# Minibinder contacts on a Larsenimonas diphosphokinase

The surface covered by the binder consisted mostly of helices, with adjoining loops and the N-terminus, and it mixed hydrophobic patches with charged and polar side chains. It belonged to 2-amino-4-hydroxy-6-hydroxymethyldihydropteridine diphosphokinase from Larsenimonas, an enzyme of folate synthesis.

Target sequence: MTEVLLGIGSNLNPTHHLRLALDALNARFGPIATSRVFESQPVGFDSTNLFYNMVVAISTPLPPEILAEQLKAMEYQLGRPENARKFASRVIDIDVLTHGESVLQKDGLVLPRNDITQYAFVLKPLAELRPHTPHPALGTTYQALWQQFSTATPQPLTPIHFEWQGRCISSPDAEHSL

Starting 75-residue minibinder: MSKEDKKEVKELLKEVKKAKNLEEAVKKVQKKQEEFRKKGKSTKEATIAFSRILDAILTLFYPESAKKYLKKLNQ

Backbone model:
Amino acid sequence: MTEVLLGIGSNLNPTHHLRLALDALNARFGPIATSRVFESQPVGFDSTNLFYNMVVAISTPLPPEILAEQLKAMEYQLGRPENARKFASRVIDIDVLTHGESVLQKDGLVLPRNDITQYAFVLKPLAELRPHTPHPALGTTYQALWQQFSTATPQPLTPIHFEWQGRCISSPDAEHSL
Amino acid sequence: MSKEDKKEVKELLKEVKKAKNLEEAVKKVQKKQEEFRKKGKSTKEATIAFSRILDAILTLFYPESAKKYLKKLNQ
Repeated sequence: MTEVLLGIGSNLNPTHHLRLALDALNARFGPIATSRVFESQPVGFDSTNLFYNMVVAISTPLPPEILAEQLKAMEYQLGRPENARKFASRVIDIDVLTHGESVLQKDGLVLPRNDITQYAFVLKPLAELRPHTPHPALGTTYQALWQQFSTATPQPLTPIHFEWQGRCISSPDAEHSL
Repeated sequence: MSKEDKKEVKELLKEVKKAKNLEEAVKKVQKKQEEFRKKGKSTKEATIAFSRILDAILTLFYPESAKKYLKKLNQ
């Protein structure tokens, strides 16, 4: 069993799709740990839709490449458009950020994921969920990486209220639930 | 997925059920996924079909707690 850290994002009906993703992850991998949910302006999109992002920890015996394919199948199942929708695009992303201490790069899979050090919407929730865990390649903890990142490169994030399974798992100015 | 592709996936399921451990079963799936990728056959339908085989592998070799969750999902 290996701890895997996942980045989850949505910009189309994001409350609905994040809840569906959490349900699917919980059903497949058992107990999950969740960060707060953050709202941010999309990077590289010409869109008015805001992104919701979070980090989730799962436990699995699956190796990285197989897990990535299973998560791809999950994205397809969660983002299937209704018959009446002509412009439905991919509405949920579930990315592997880390797979234990693995460091690898092959065929479109890069671990640890480069987004960890590039985007506040990945690093902030990751540092909240696992503040004392070292980045597998850099050796620096995610809390320390966030302190360096937030000082050097402002990227606005807003923690939001978010409920899952009748529980508040995120709030703007509250302590983390777990 | 073509009729031939569906048959290959059904045969893969039989092969993984004969595997002696998780590592062997996963290697068989990876090999077939790579074959599909090289032939341009990694469609949405194929990706979901391989995911179902992975669920079957986890049911065979995963701790009881994971088997419980997978049964709930696949019912």

All structures here were predicted, and every verdict on binding was computed from them rather than measured. Each mutant carried one substitution in the binder and was compared with the running best, initially the starting design.

## The binder's second and third helices

Once Q30L was made, the predicted interaction with the target was severely undermined. The binder's Gln30 had rested against the target's Ile66, but the mutant could not be placed reliably. Leucine might seem a natural partner for isoleucine, so its branched shape may have been the obstacle.

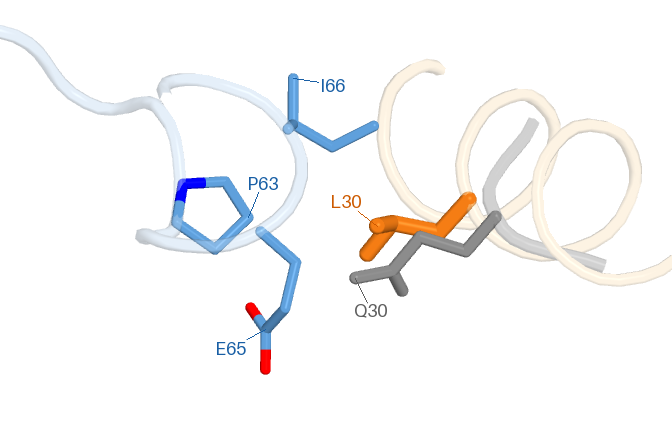
Q30L near the target's Pro63, Glu65 and Ile66, with the old side chain gray, the new one orange and target residues blue. In every panel, a dashed line is a polar contact in that particular model; the text goes by what most predictions agree on, which may be fewer bonds.

The D55K mutant's predicted binding was judged far worse than that of the running best. The binder's Asp55 had formed a salt bridge with the target's Arg28 and a hydrogen bond to its Gln70. Lysine gave no dependable complex, plausibly because it brought a positive charge up to the arginine.

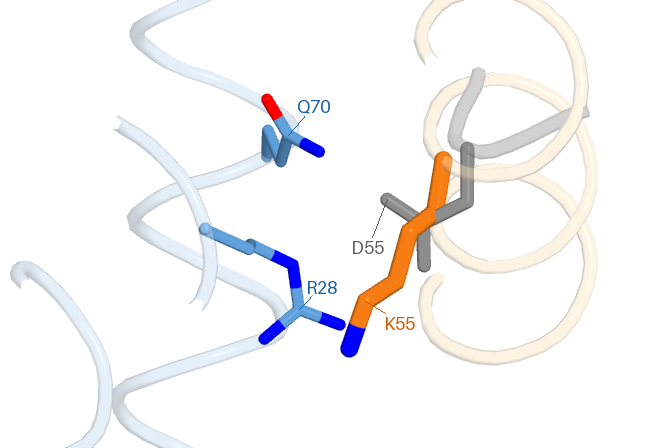
D55K, laid onto the earlier design's pose, with the target's Arg28 and Gln70.

The V29Y change hurt predicted binding. The binder's Val29 had only grazed the target's Ile66, whereas tyrosine made fuller contact. That gain did not explain the result, though the large ring may have been awkward to accommodate.

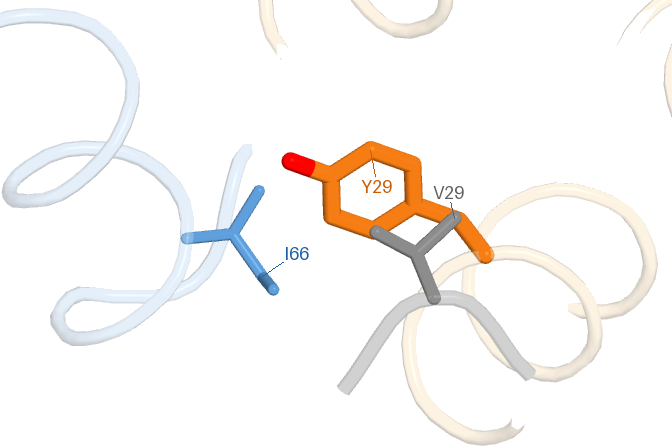
V29Y beside the target's Ile66.

## The fourth helix and the neighboring hydrophobic patch

When the binder acquired K72Y, the modelled complex became more stable. The binder's Lys72 had lacked a consistent partner, but tyrosine lay across the target's Asp23, Ala24 and Ala27. Small alanines leave room for a flat ring, which probably suited this stretch of helix. The binder's Lys68 also gained contact with the target's Asn26, including a hydrogen bond to its backbone. This mutant became the running best.

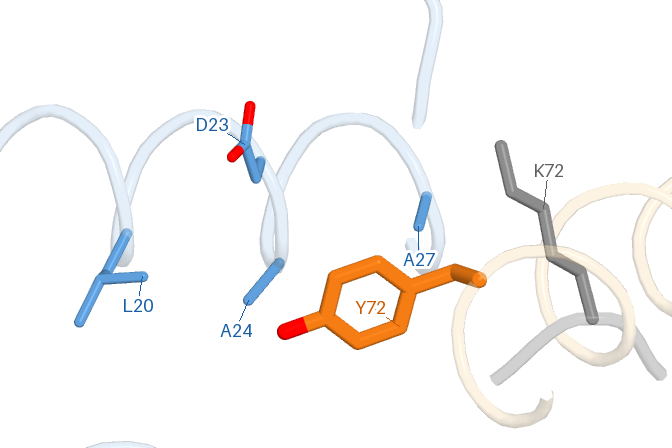
K72Y, with the old binder laid onto the new pose, near the target's Leu20, Asp23, Ala24 and Ala27.

With L58Q, the binder was expected to bind far less avidly. Its Leu58, in the third helix, had sat against the target's Leu62, and the mutant's placement was uncertain. A polar amide presumably fared poorly in this hydrophobic spot.

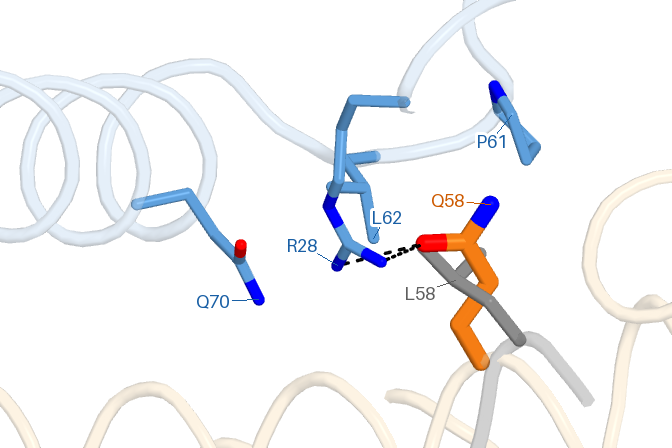
L58Q among the target's Arg28, Pro61, Leu62 and Gln70.

The Y69E substitution sharply reduced predicted affinity. The binder's Tyr69 had covered the target's Ala27 and Arg28, while glutamate touched only the arginine and formed no salt bridge. The binder's Leu58 gained the target's Pro61, but its Lys44 lost the target's Glu82 and its Lys68 lost the target's Asn26. The position seemed to need nonpolar bulk more than a complementary charge.

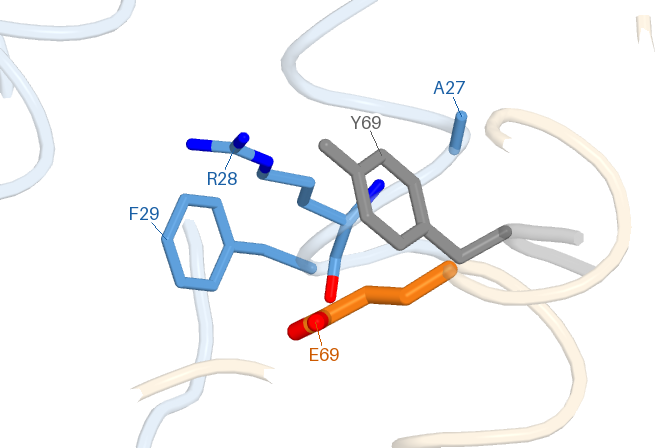
Y69E beside the target's Ala27, Arg28 and Phe29.

Once Y69M was made, the predicted interaction was strengthened. Methionine kept the binder's contact with the target's Arg28, and its backbone hydrogen-bonded to that of the target's Ala27. A flexible, nonpolar chain may have let the backbones settle together. As with glutamate, the binder's Leu58 gained the target's Pro61 and its Lys68 lost the hydrogen bond, so those shifts could not explain the opposite outcomes. Y69M joined K72Y in the running best.

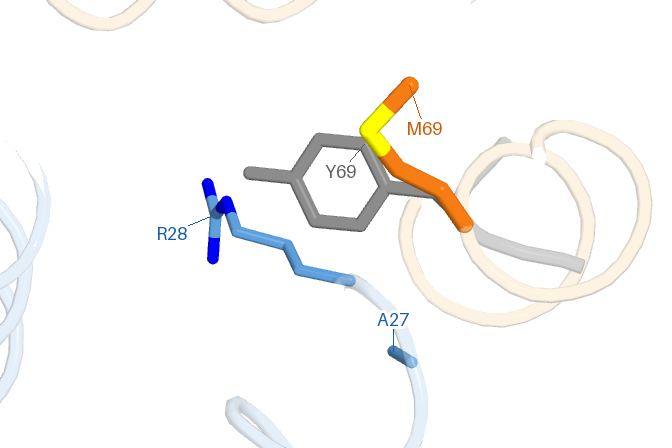
Y69M beside the target's Ala27 and Arg28.

## The target's charged side chains and N-terminus

The D55F mutant was judged far worse in predicted binding. No trustworthy arrangement emerged for it. A bulky ring could replace neither the binder's salt bridge to the target's Arg28 nor its hydrogen bond to Gln70, and may also have crowded them.

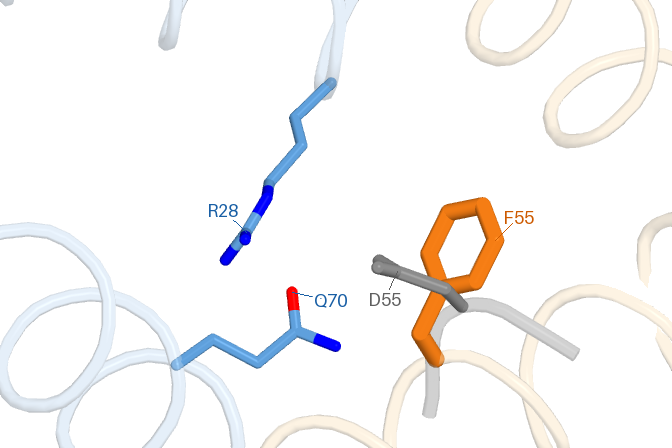
D55F with the target's Arg28 and Gln70.

The R37A change badly hurt predicted binding. The binder's Arg37, in the second helix, had begun with a salt bridge to the target's Glu69 but only brushed it in the running best. So slight a contact hardly explained why the mutant had no reliable pose, although longer-range attraction may have mattered.

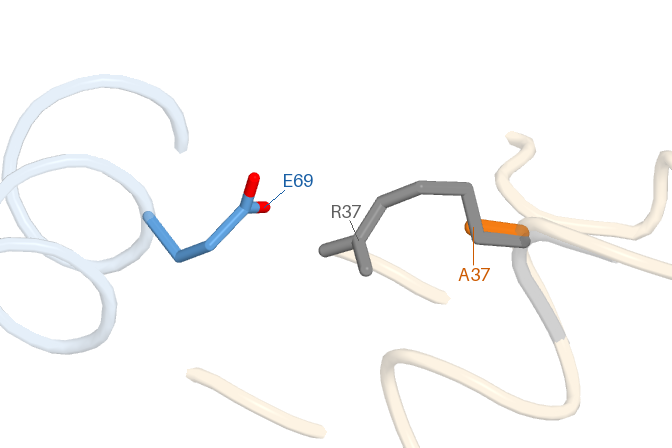
R37A, laid onto the earlier design's pose, with the target's Glu69.

When the binder acquired Y62P, the complex was predicted to be much less stable. The binder's Tyr62, in the loop before the fourth helix, had leaned on the target's Met1 and Pro61. Proline left the docking unresolved, perhaps because it both removed the broad aromatic surface and constrained the loop.

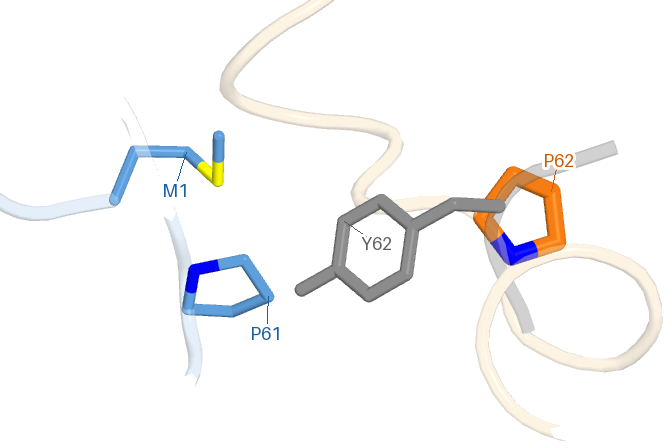
Y62P near the target's Met1 and Pro61.

## Along the third helix

With L54V, the binder was expected to bind far more avidly. Its Leu54 had met the target's Ile66 and Gln70, and valine kept both while adding the target's Leu62. The binder's Val29 also settled against the target's Ile66. That a smaller residue reached more of the surface suggested that leucine had held the helices slightly apart. L54V was carried into the running best.

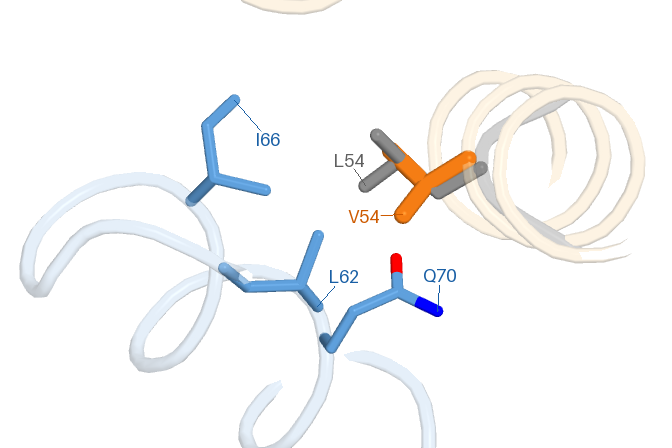
L54V among the target's Leu62, Ile66 and Gln70.

The D55M substitution reduced predicted affinity. Methionine lay against the target's Arg28 without the salt bridge or the hydrogen bond to the target's Gln70, and the binder's Lys44 lost a backbone hydrogen bond to the target's Glu82. Like lysine and phenylalanine, methionine apparently could not stand in for the carboxylate.

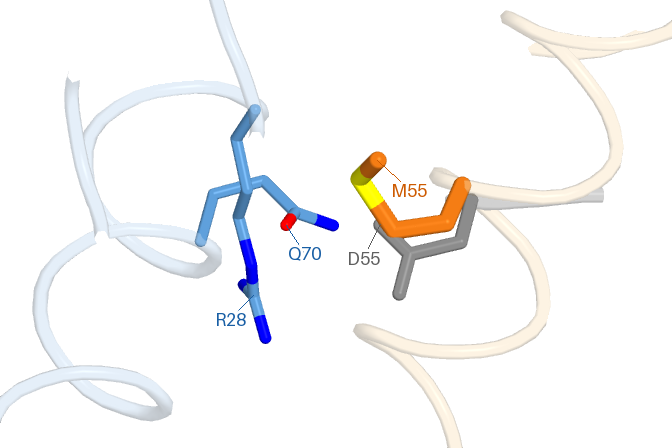
D55M with the target's Arg28 and Gln70.

Once K44S was made, the predicted interaction stayed about as it was, and the substitution was not kept. The binder's Lys44 had touched the target's Tyr76 and Glu82, with a backbone hydrogen bond to the latter. Serine retained only Tyr76, while the binder's Ile48 gained the target's Ala73. The link to Glu82 thus seemed dispensable, or was offset by that gain.

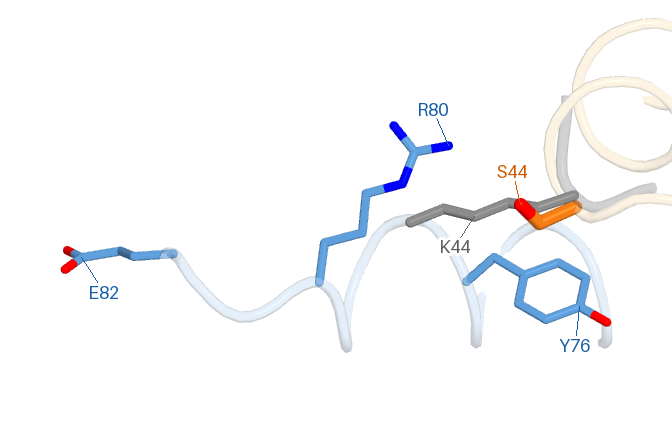
K44S near the target's Tyr76, Arg80 and Glu82.

The L58V mutant's predicted binding was judged roughly equivalent, leaving the running best unchanged. The binder's Leu58 had contacted the target's Pro61 and Leu62, whereas valine just skimmed Leu62. The hydrogen bond from the binder's Lys44 to the target's Glu82 also disappeared. Taken with L58Q, this suggested that nonpolar character mattered more than reach.

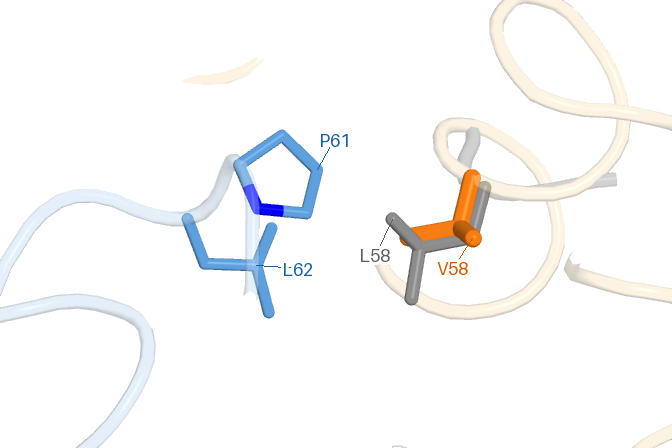
L58V beside the target's Pro61 and Leu62.

## Around the target's Pro61 and Ile66

The Q30M change was about neutral for predicted binding and was not adopted. Methionine preserved the binder's contact with the target's Ile66 and added its Glu65. Glutamine and methionine are both slender and flexible, so shape may explain why they were tolerated where leucine, in an earlier design, was not.

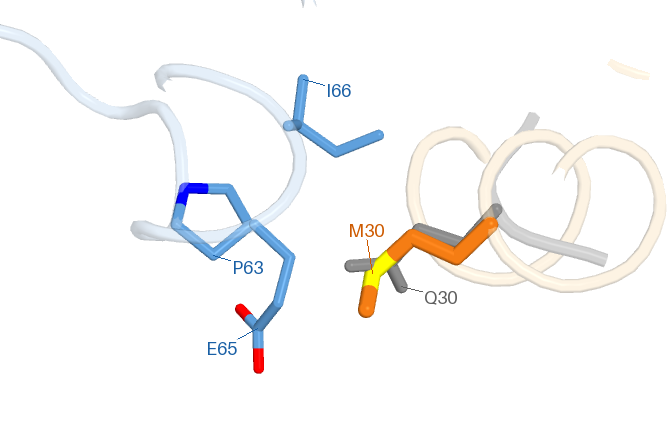
Q30M near the target's Pro63, Glu65 and Ile66.

When the binder acquired Y62L, the modelled complex became less stable. Leucine kept the target's Pro61 but lost its Met1, and the binder's Met69 lost the backbone hydrogen bond to the target's Ala27. Together with Y62P, this implied that tyrosine's broad ring helped span the patch.

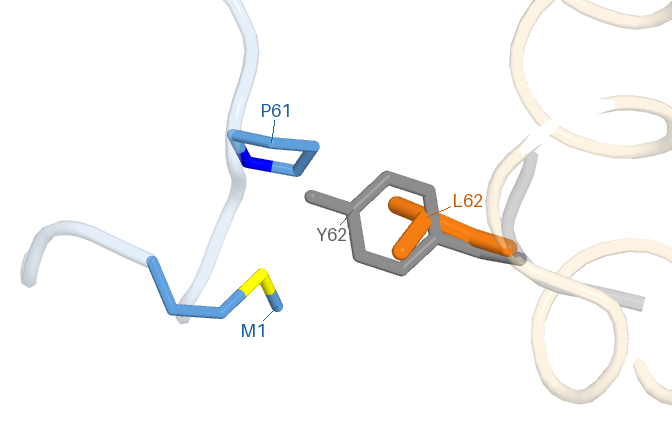
Y62L near the target's Met1 and Pro61.

## What the target wants from a binder

The best design overall combined K72Y, Y69M and L54V. Its interface was modelled with confidence, and its predicted binding was far better than that of the starting design.

Final sequence: MSKEDKKEVKELLKEVKKAKNLEEAVKKVQKKQEEFRKKGKSTKEATIAFSRIVDAILTLFYPESAKKMLKYLNQ

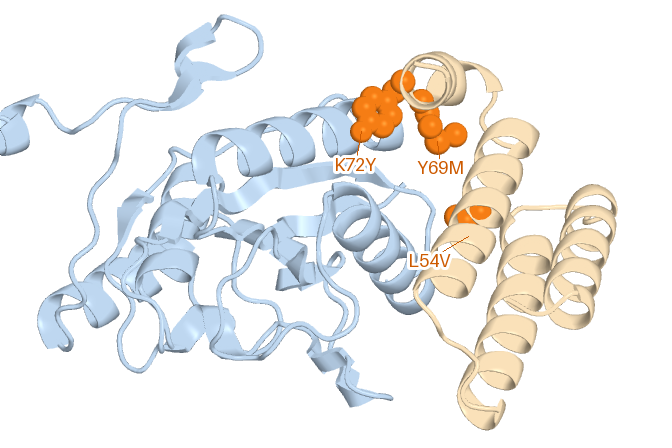
The whole final complex, with the target pale blue, the binder pale orange and the side chains that differ from the start as orange spheres.

The predictions favored a hydrophobic center over the target's Pro61, Leu62 and Ile66, with a compact valine at binder position 54, leucine or valine at 58 and tyrosine at 62. Beside it, they favored the binder's Asp55 paired with the target's Arg28 and Gln70. Along the target's Ala24, Ala27 and Arg28, they preferred tyrosine at binder position 72 and methionine at 69. Binder position 30 accepted glutamine or methionine, and 44 tolerated serine. The binder's Arg37 appeared worth keeping despite its marginal contact.

The changes to avoid in the binder, by these predictions, were removing the negative charge at 55, placing one at 69, making 58 polar, losing the aromatic ring at 62, and introducing tyrosine at 29 or leucine at 30.